# Shaping a nanobody against a helix-turn-helix regulator

An arginine offers a binder both a positive charge and a long stem to pack against. One sits on a helix of our target, a helix-turn-helix transcriptional regulator from Bacillales.

Target sequence: MMNEYCDAVIKNSTRHLSPVVKKAVDYIHLHLDHSLSLNEIAAILHVNSSHLSRKFKQDMNMTIIDYINQRRVEEAKLYLQRGNISITEIAFMVGFNDLNYFTRVFKKFTSFTPSQYMKSEQDI

Starting nanobody, numbered sequentially rather than by an antibody scheme: QVKLQESGGGLVQPGESLTLSCAVSVRINDYYFLGWYRQAPGKQREMVASIDGDGSPLYLDSVKGRFTVSRDNTKNTVKLQMNSLKPEDTAIYYCNAVDTSNAGGKNYWGQGTQVTVSS

Every structure and outcome here is a computed estimate, and nothing has been measured. Each mutant is made from, and compared with, the best design so far, called the working design. All changes are in the binder.

## Proline 57 to asparagine, valine 98 to leucine, glycine 104 to asparagine

Pro57 in CDR2 grazes target Arg104. In CDR3, Val98 rests on target Tyr101, and Gly104's backbone hydrogen-bonds to target Asn69 and Asn97. Should these changes go into affinity maturation?

No, they undermine predicted binding. No reliable pose emerges, so no single change can be blamed.

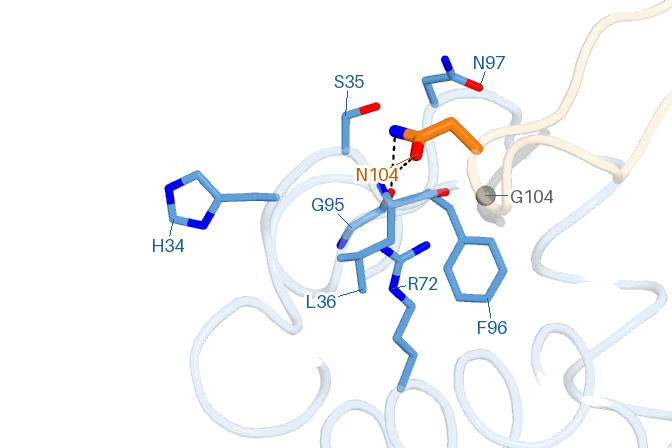
Glycine 104 to asparagine near target Arg72 and Asn97, with the old side chain gray, the new one orange and target residues blue. Throughout, dashed lines are the polar contacts of just the one model drawn; the text follows the consensus of the predictions, so the two can differ.

## Serine 101 to valine, glycine 105 to threonine, asparagine 107 to histidine

In CDR3, Ser101 brushes target Ile65, Gly105's backbone bonds to target Asn97, and Asn107 bonds to target Asp98. Does this mutant leave binding unchanged?

No, predicted binding goes down, and the pose becomes uncertain. Larger side chains may crowd the loop.

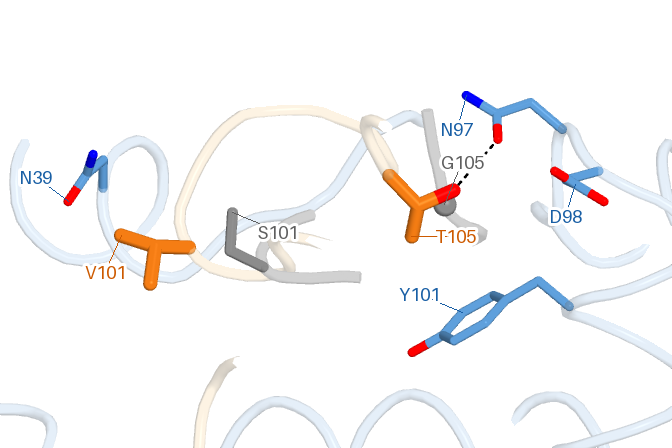
Serine 101 to valine and glycine 105 to threonine, with target Asn97 and Asp98.

## Phenylalanine 33 to glutamine, alanine 103 to glutamate, glycine 104 to phenylalanine

Phe33 in CDR1 lies against target Tyr101 and Arg104. Ala103 nestles against target Leu36 and Ile68, and like Gly104 makes backbone hydrogen bonds. Say we engineer all three changes: gain, loss or no real change?

A predicted loss, with no trustworthy pose. Removing a ring or enlarging either small residue could be responsible.

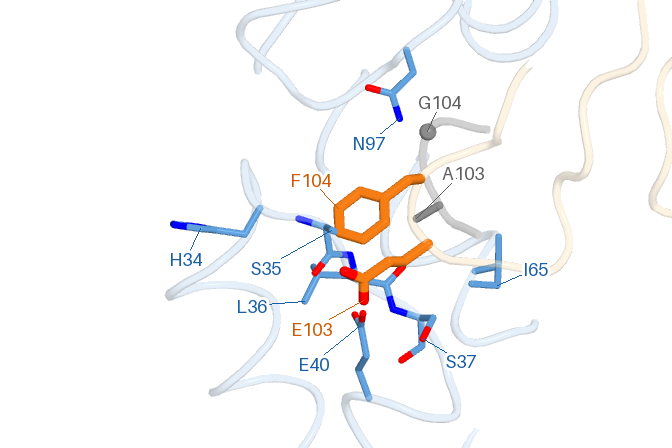
Alanine 103 to glutamate and glycine 104 to phenylalanine, laid onto the earlier pose near target Leu36 and Asn97.

## Leucine 58 to valine, threonine 100 to alanine, alanine 103 to leucine

Leu58 in CDR2 leans on target Arg104, Thr100 on target Tyr101, and Ala103 on target Leu36 and Ile68. How does predicted affinity respond?

It falls, and the binder finds no convincing placement. Ala103's niche may be too tight for leucine, though the changes cannot be separated.

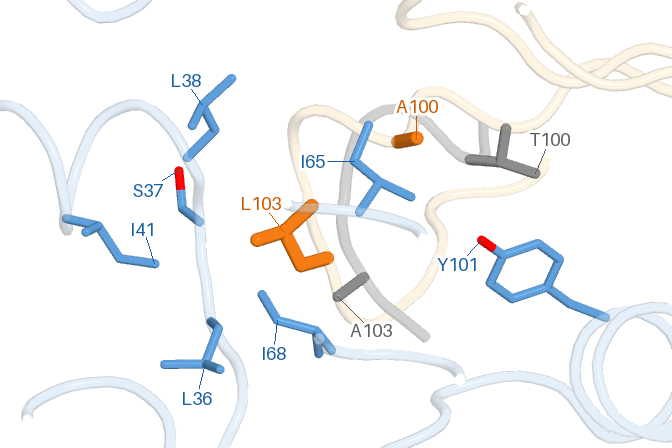
Alanine 103 to leucine and threonine 100 to alanine, with target Leu36, Ile68 and Tyr101.

## Aspartate 52 to glutamine

Asp52 in CDR2 forms a salt bridge with target Arg104. Should glutamine go forward?

It is optional, since predicted binding is about the same. Gln52 still lies against the arginine, so this particular bridge appears dispensable. The working design keeps aspartate.

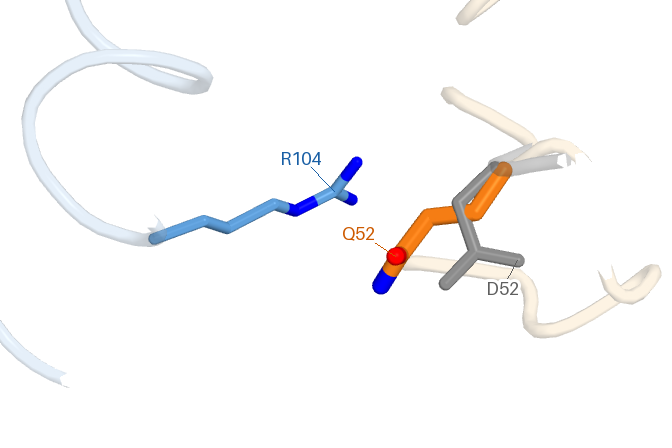
Aspartate 52 to glutamine beside target Arg104, with the old binder laid onto the new pose.

## Leucine 58 to aspartate, serine 101 to alanine, asparagine 102 to aspartate

Leu58 contacts target Arg104, Ser101 skims target Ile65, and Asn102 rests on target Ser37. Is binding left unchanged?

No, predicted binding goes up, and this becomes the working design. Ala101 makes a backbone hydrogen bond with target Leu38, Asp102 stays on target Ser37, and Asp58 only grazes the arginine. The new bond or the added negative charge may help.

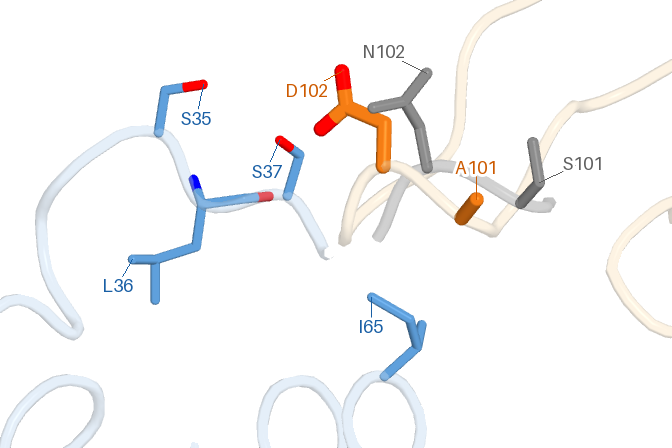
Asparagine 102 to aspartate and serine 101 to alanine, near target Ser37 and Ile65.

## Threonine 100 to isoleucine

Thr100 sits against target Tyr101. Would isoleucine bring a gain, a loss or neither?

A predicted loss. Ile100 keeps that contact, but binder Asp102 leaves target Ser37 while binder Tyr31 meets target Leu38. The extra bulk may shift the loops.

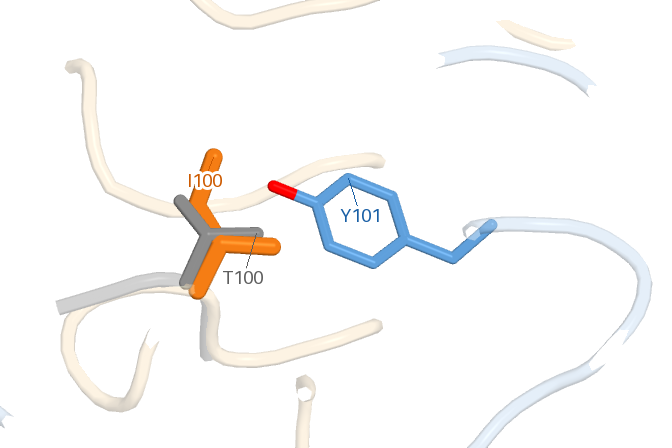
Threonine 100 to isoleucine beside target Tyr101.

## Phenylalanine 33 to tyrosine

Phe33 presses on target Tyr101 and Arg104. What does adding a hydroxyl do to predicted affinity?

It falls. The ring keeps both partners, while binder Ser50 loses its hydrogen bond to the arginine. The hydroxyl may be awkward to accommodate here.

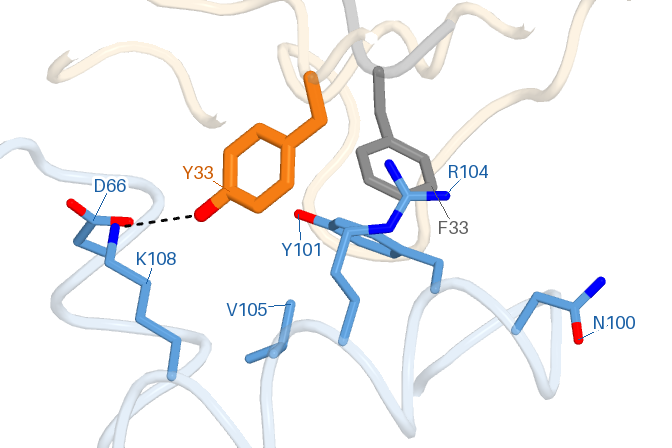
Phenylalanine 33 to tyrosine, with target Tyr101 and Arg104.

## Tyrosine 31 to arginine

Tyr31 in CDR1 hydrogen-bonds to target Ser53. Does arginine belong in the next round?

Yes, it boosts predicted binding and joins the working design. Arg31 has no lasting target contact, while binder Asp102 moves from target Ser37 to bond with target Ser35. The benefit may be indirect, and the contacts do not clearly explain it.

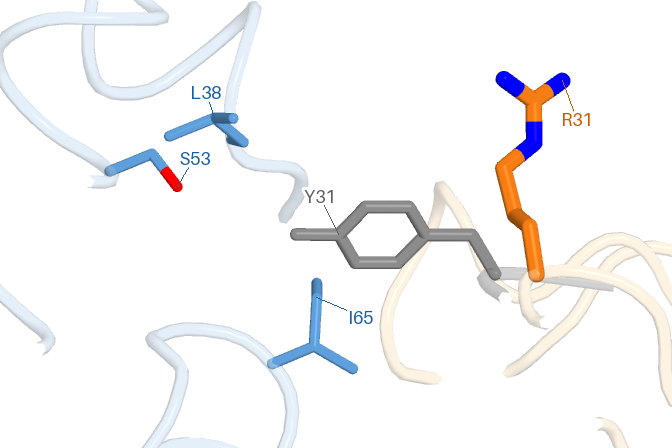
Tyrosine 31 to arginine, with target Leu38, Ser53 and Ile65.

## Phenylalanine 33 to alanine, threonine 100 to isoleucine, alanine 101 to arginine

Phe33 and Thr100 both touch target Tyr101, and Ala101 lightly meets target Leu38 and Ile65. Does binding stay as it is?

No, predicted binding drops sharply, leaving no dependable pose. Isoleucine was already unfavorable alone, and losing the ring or inserting a long charged side chain may compound that.

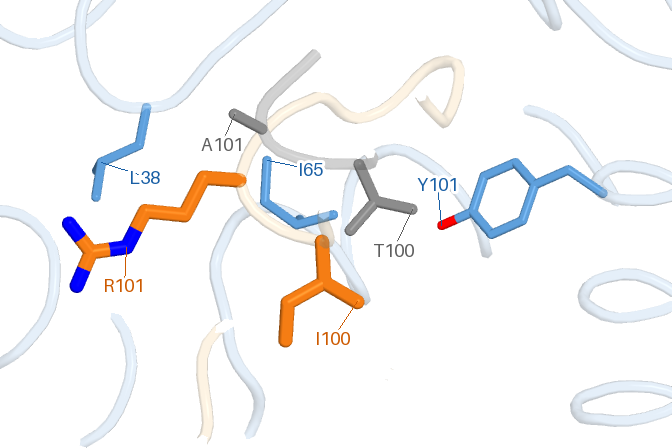
Alanine 101 to arginine and threonine 100 to isoleucine, near target Leu38, Ile65 and Tyr101.

## Proline 57 to glutamine

Pro57 now has no persistent target contact. Suppose we install glutamine: gain, loss or neither?

No real change is predicted, and proline stays. Gln57 also makes no lasting contact, which probably explains the tolerance.

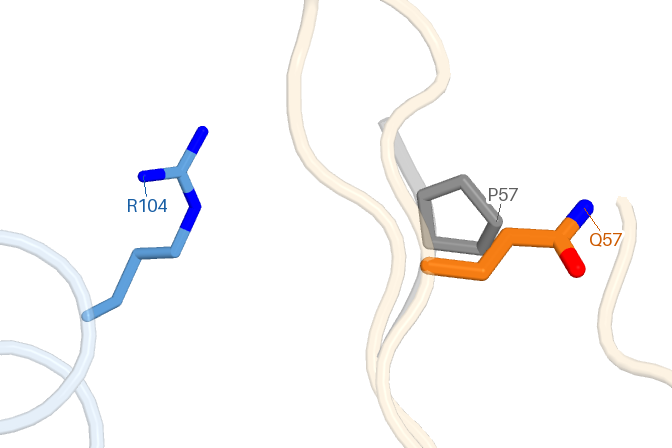
Proline 57 to glutamine, with target Arg104.

## Glycine 104 to tyrosine

Gly104 pairs backbone to backbone with target Asn97. Where does predicted affinity go?

It falls steeply, and no reliable pose remains. All three mutants replacing this glycine fare poorly, suggesting that the loop needs its flexibility or has no room for a larger residue.

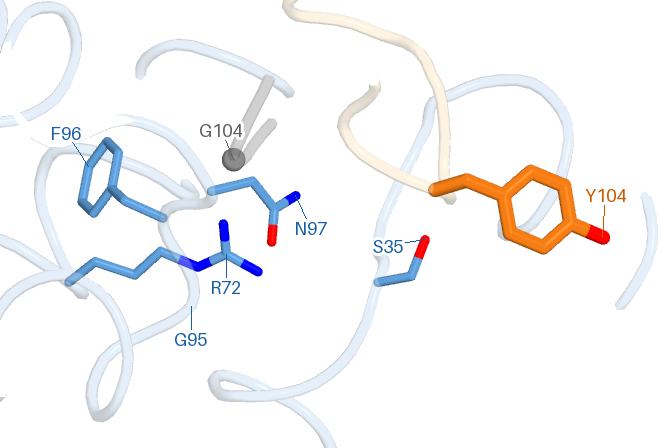
Glycine 104 to tyrosine, laid onto the earlier pose near target Arg72 and Asn97.

## Serine 50 to valine, aspartate 52 to asparagine, aspartate 102 to tyrosine

Ser50 in CDR2 brushes target Asn100, and Asp52 bridges to target Arg104. Asp102 bonds to target Ser35, close to the like-charged target Glu40. Should this trio advance?

Yes, it improves predicted binding and becomes the working design. Val50 still brushes target Asn100, Asn52 rests on the arginine, and binder Asp58 gains a salt bridge to it. Tyr102 lies on target Ser37, plausibly relieving charge repulsion.

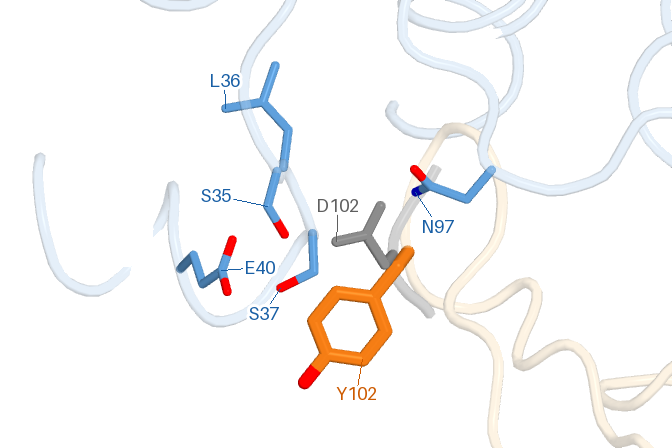
Aspartate 102 to tyrosine, near target Ser35, Ser37 and Glu40.

## Phenylalanine 33 to alanine, alanine 101 to glutamine, glycine 105 to arginine

Phe33 contacts target Tyr101 and Arg104, Ala101 skims target Leu38 and Ile65, and Gly105 bonds to target Asn97. Is binding unaffected?

No, predicted binding plunges, with no credible pose. Again the ring disappears as small CDR3 residues grow, so the cause is ambiguous.

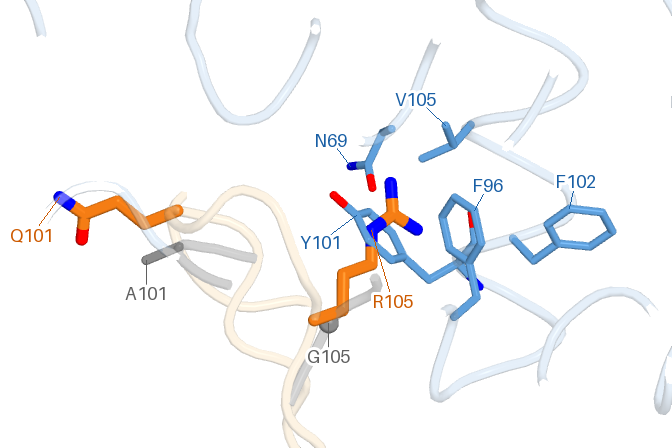
Glycine 105 to arginine and alanine 101 to glutamine, laid onto the earlier pose near target Asn69, Phe96 and Tyr101.

## Aspartate 54 to serine, valine 98 to isoleucine, tyrosine 102 to aspartate

Asp54 in CDR2 forms a salt bridge with target Arg104, Val98 touches target Asp98 and Tyr101, and Tyr102 rests on target Ser37. Should we expect gain, loss or neither?

A large predicted loss. Ser54 lets go of the arginine, Ile98 retains only target Tyr101, and Asp102 returns to target Ser35. Losing a bridge while restoring an acid near target Glu40 may explain it.

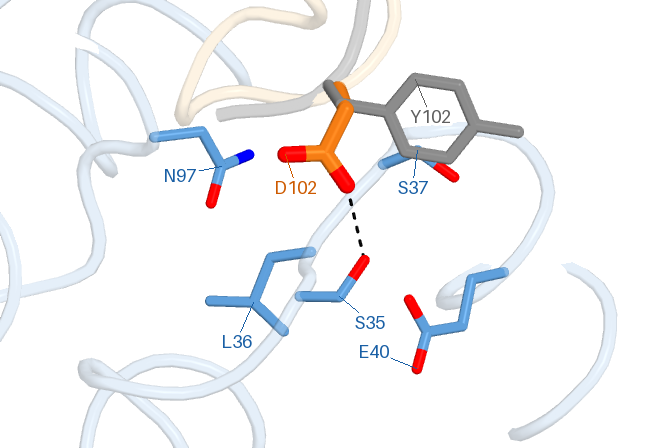
Tyrosine 102 to aspartate, near target Ser35, Ser37 and Glu40.

## Valine 50 to serine

Val50 only just reaches target Asn100. How does predicted affinity respond to restoring serine?

It falls. Ser50 hydrogen-bonds to target Arg104, but binder Asp54 and Asp58 both lose their salt bridges. Valine may help by leaving the arginine free for those acids.

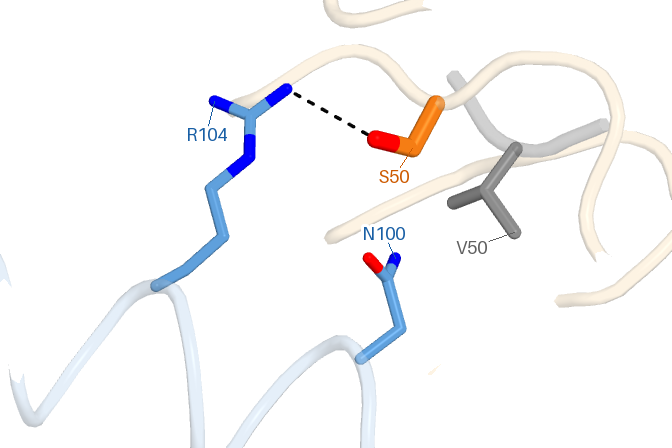
Valine 50 to serine, with target Asn100 and Arg104.

## What this target wants

The best design carries Arg31, Val50, Asn52, Asp58, Ala101 and Tyr102. It is predicted to bind far better than the start, with moderate confidence in the interface.

Final sequence: QVKLQESGGGLVQPGESLTLSCAVSVRINDRYFLGWYRQAPGKQREMVAVINGDGSPDYLDSVKGRFTVSRDNTKNTVKLQMNSLKPEDTAIYYCNAVDTAYAGGKNYWGQGTQVTVSS

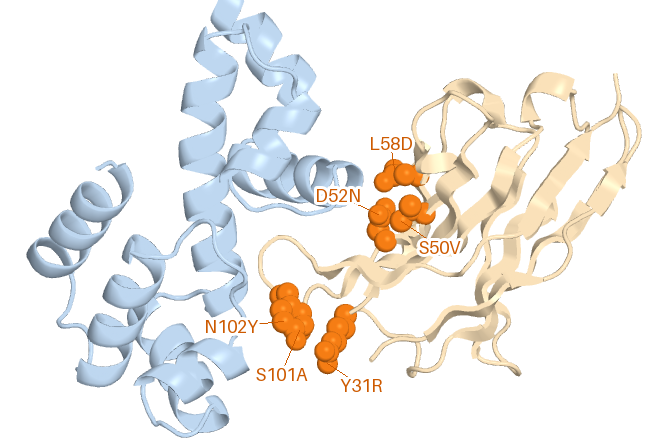
The final complex, with the target pale blue, the binder pale orange and side chains that differ from the start as orange spheres.

The predictions favor flanking target Arg104 with binder acids at 54 and 58, with valine rather than serine at 50. Target Tyr101 is best met by binder Phe33, Val98 and Thr100, where even tyrosine at 33 or isoleucine at 100 is unfavorable. Arginine is preferred to tyrosine at binder position 31, for unclear reasons.

They also favor a compact CDR3, whose Ala103, Gly104 and Gly105 make backbone bonds to target Leu36, Asn69, Arg72 and Asn97. Avoid bulk at binder position 104 above all, and probably at 101, 103 and 105. At binder position 102, near target Glu40, a neutral ring looks preferable to an acid, though that evidence comes only from combined changes.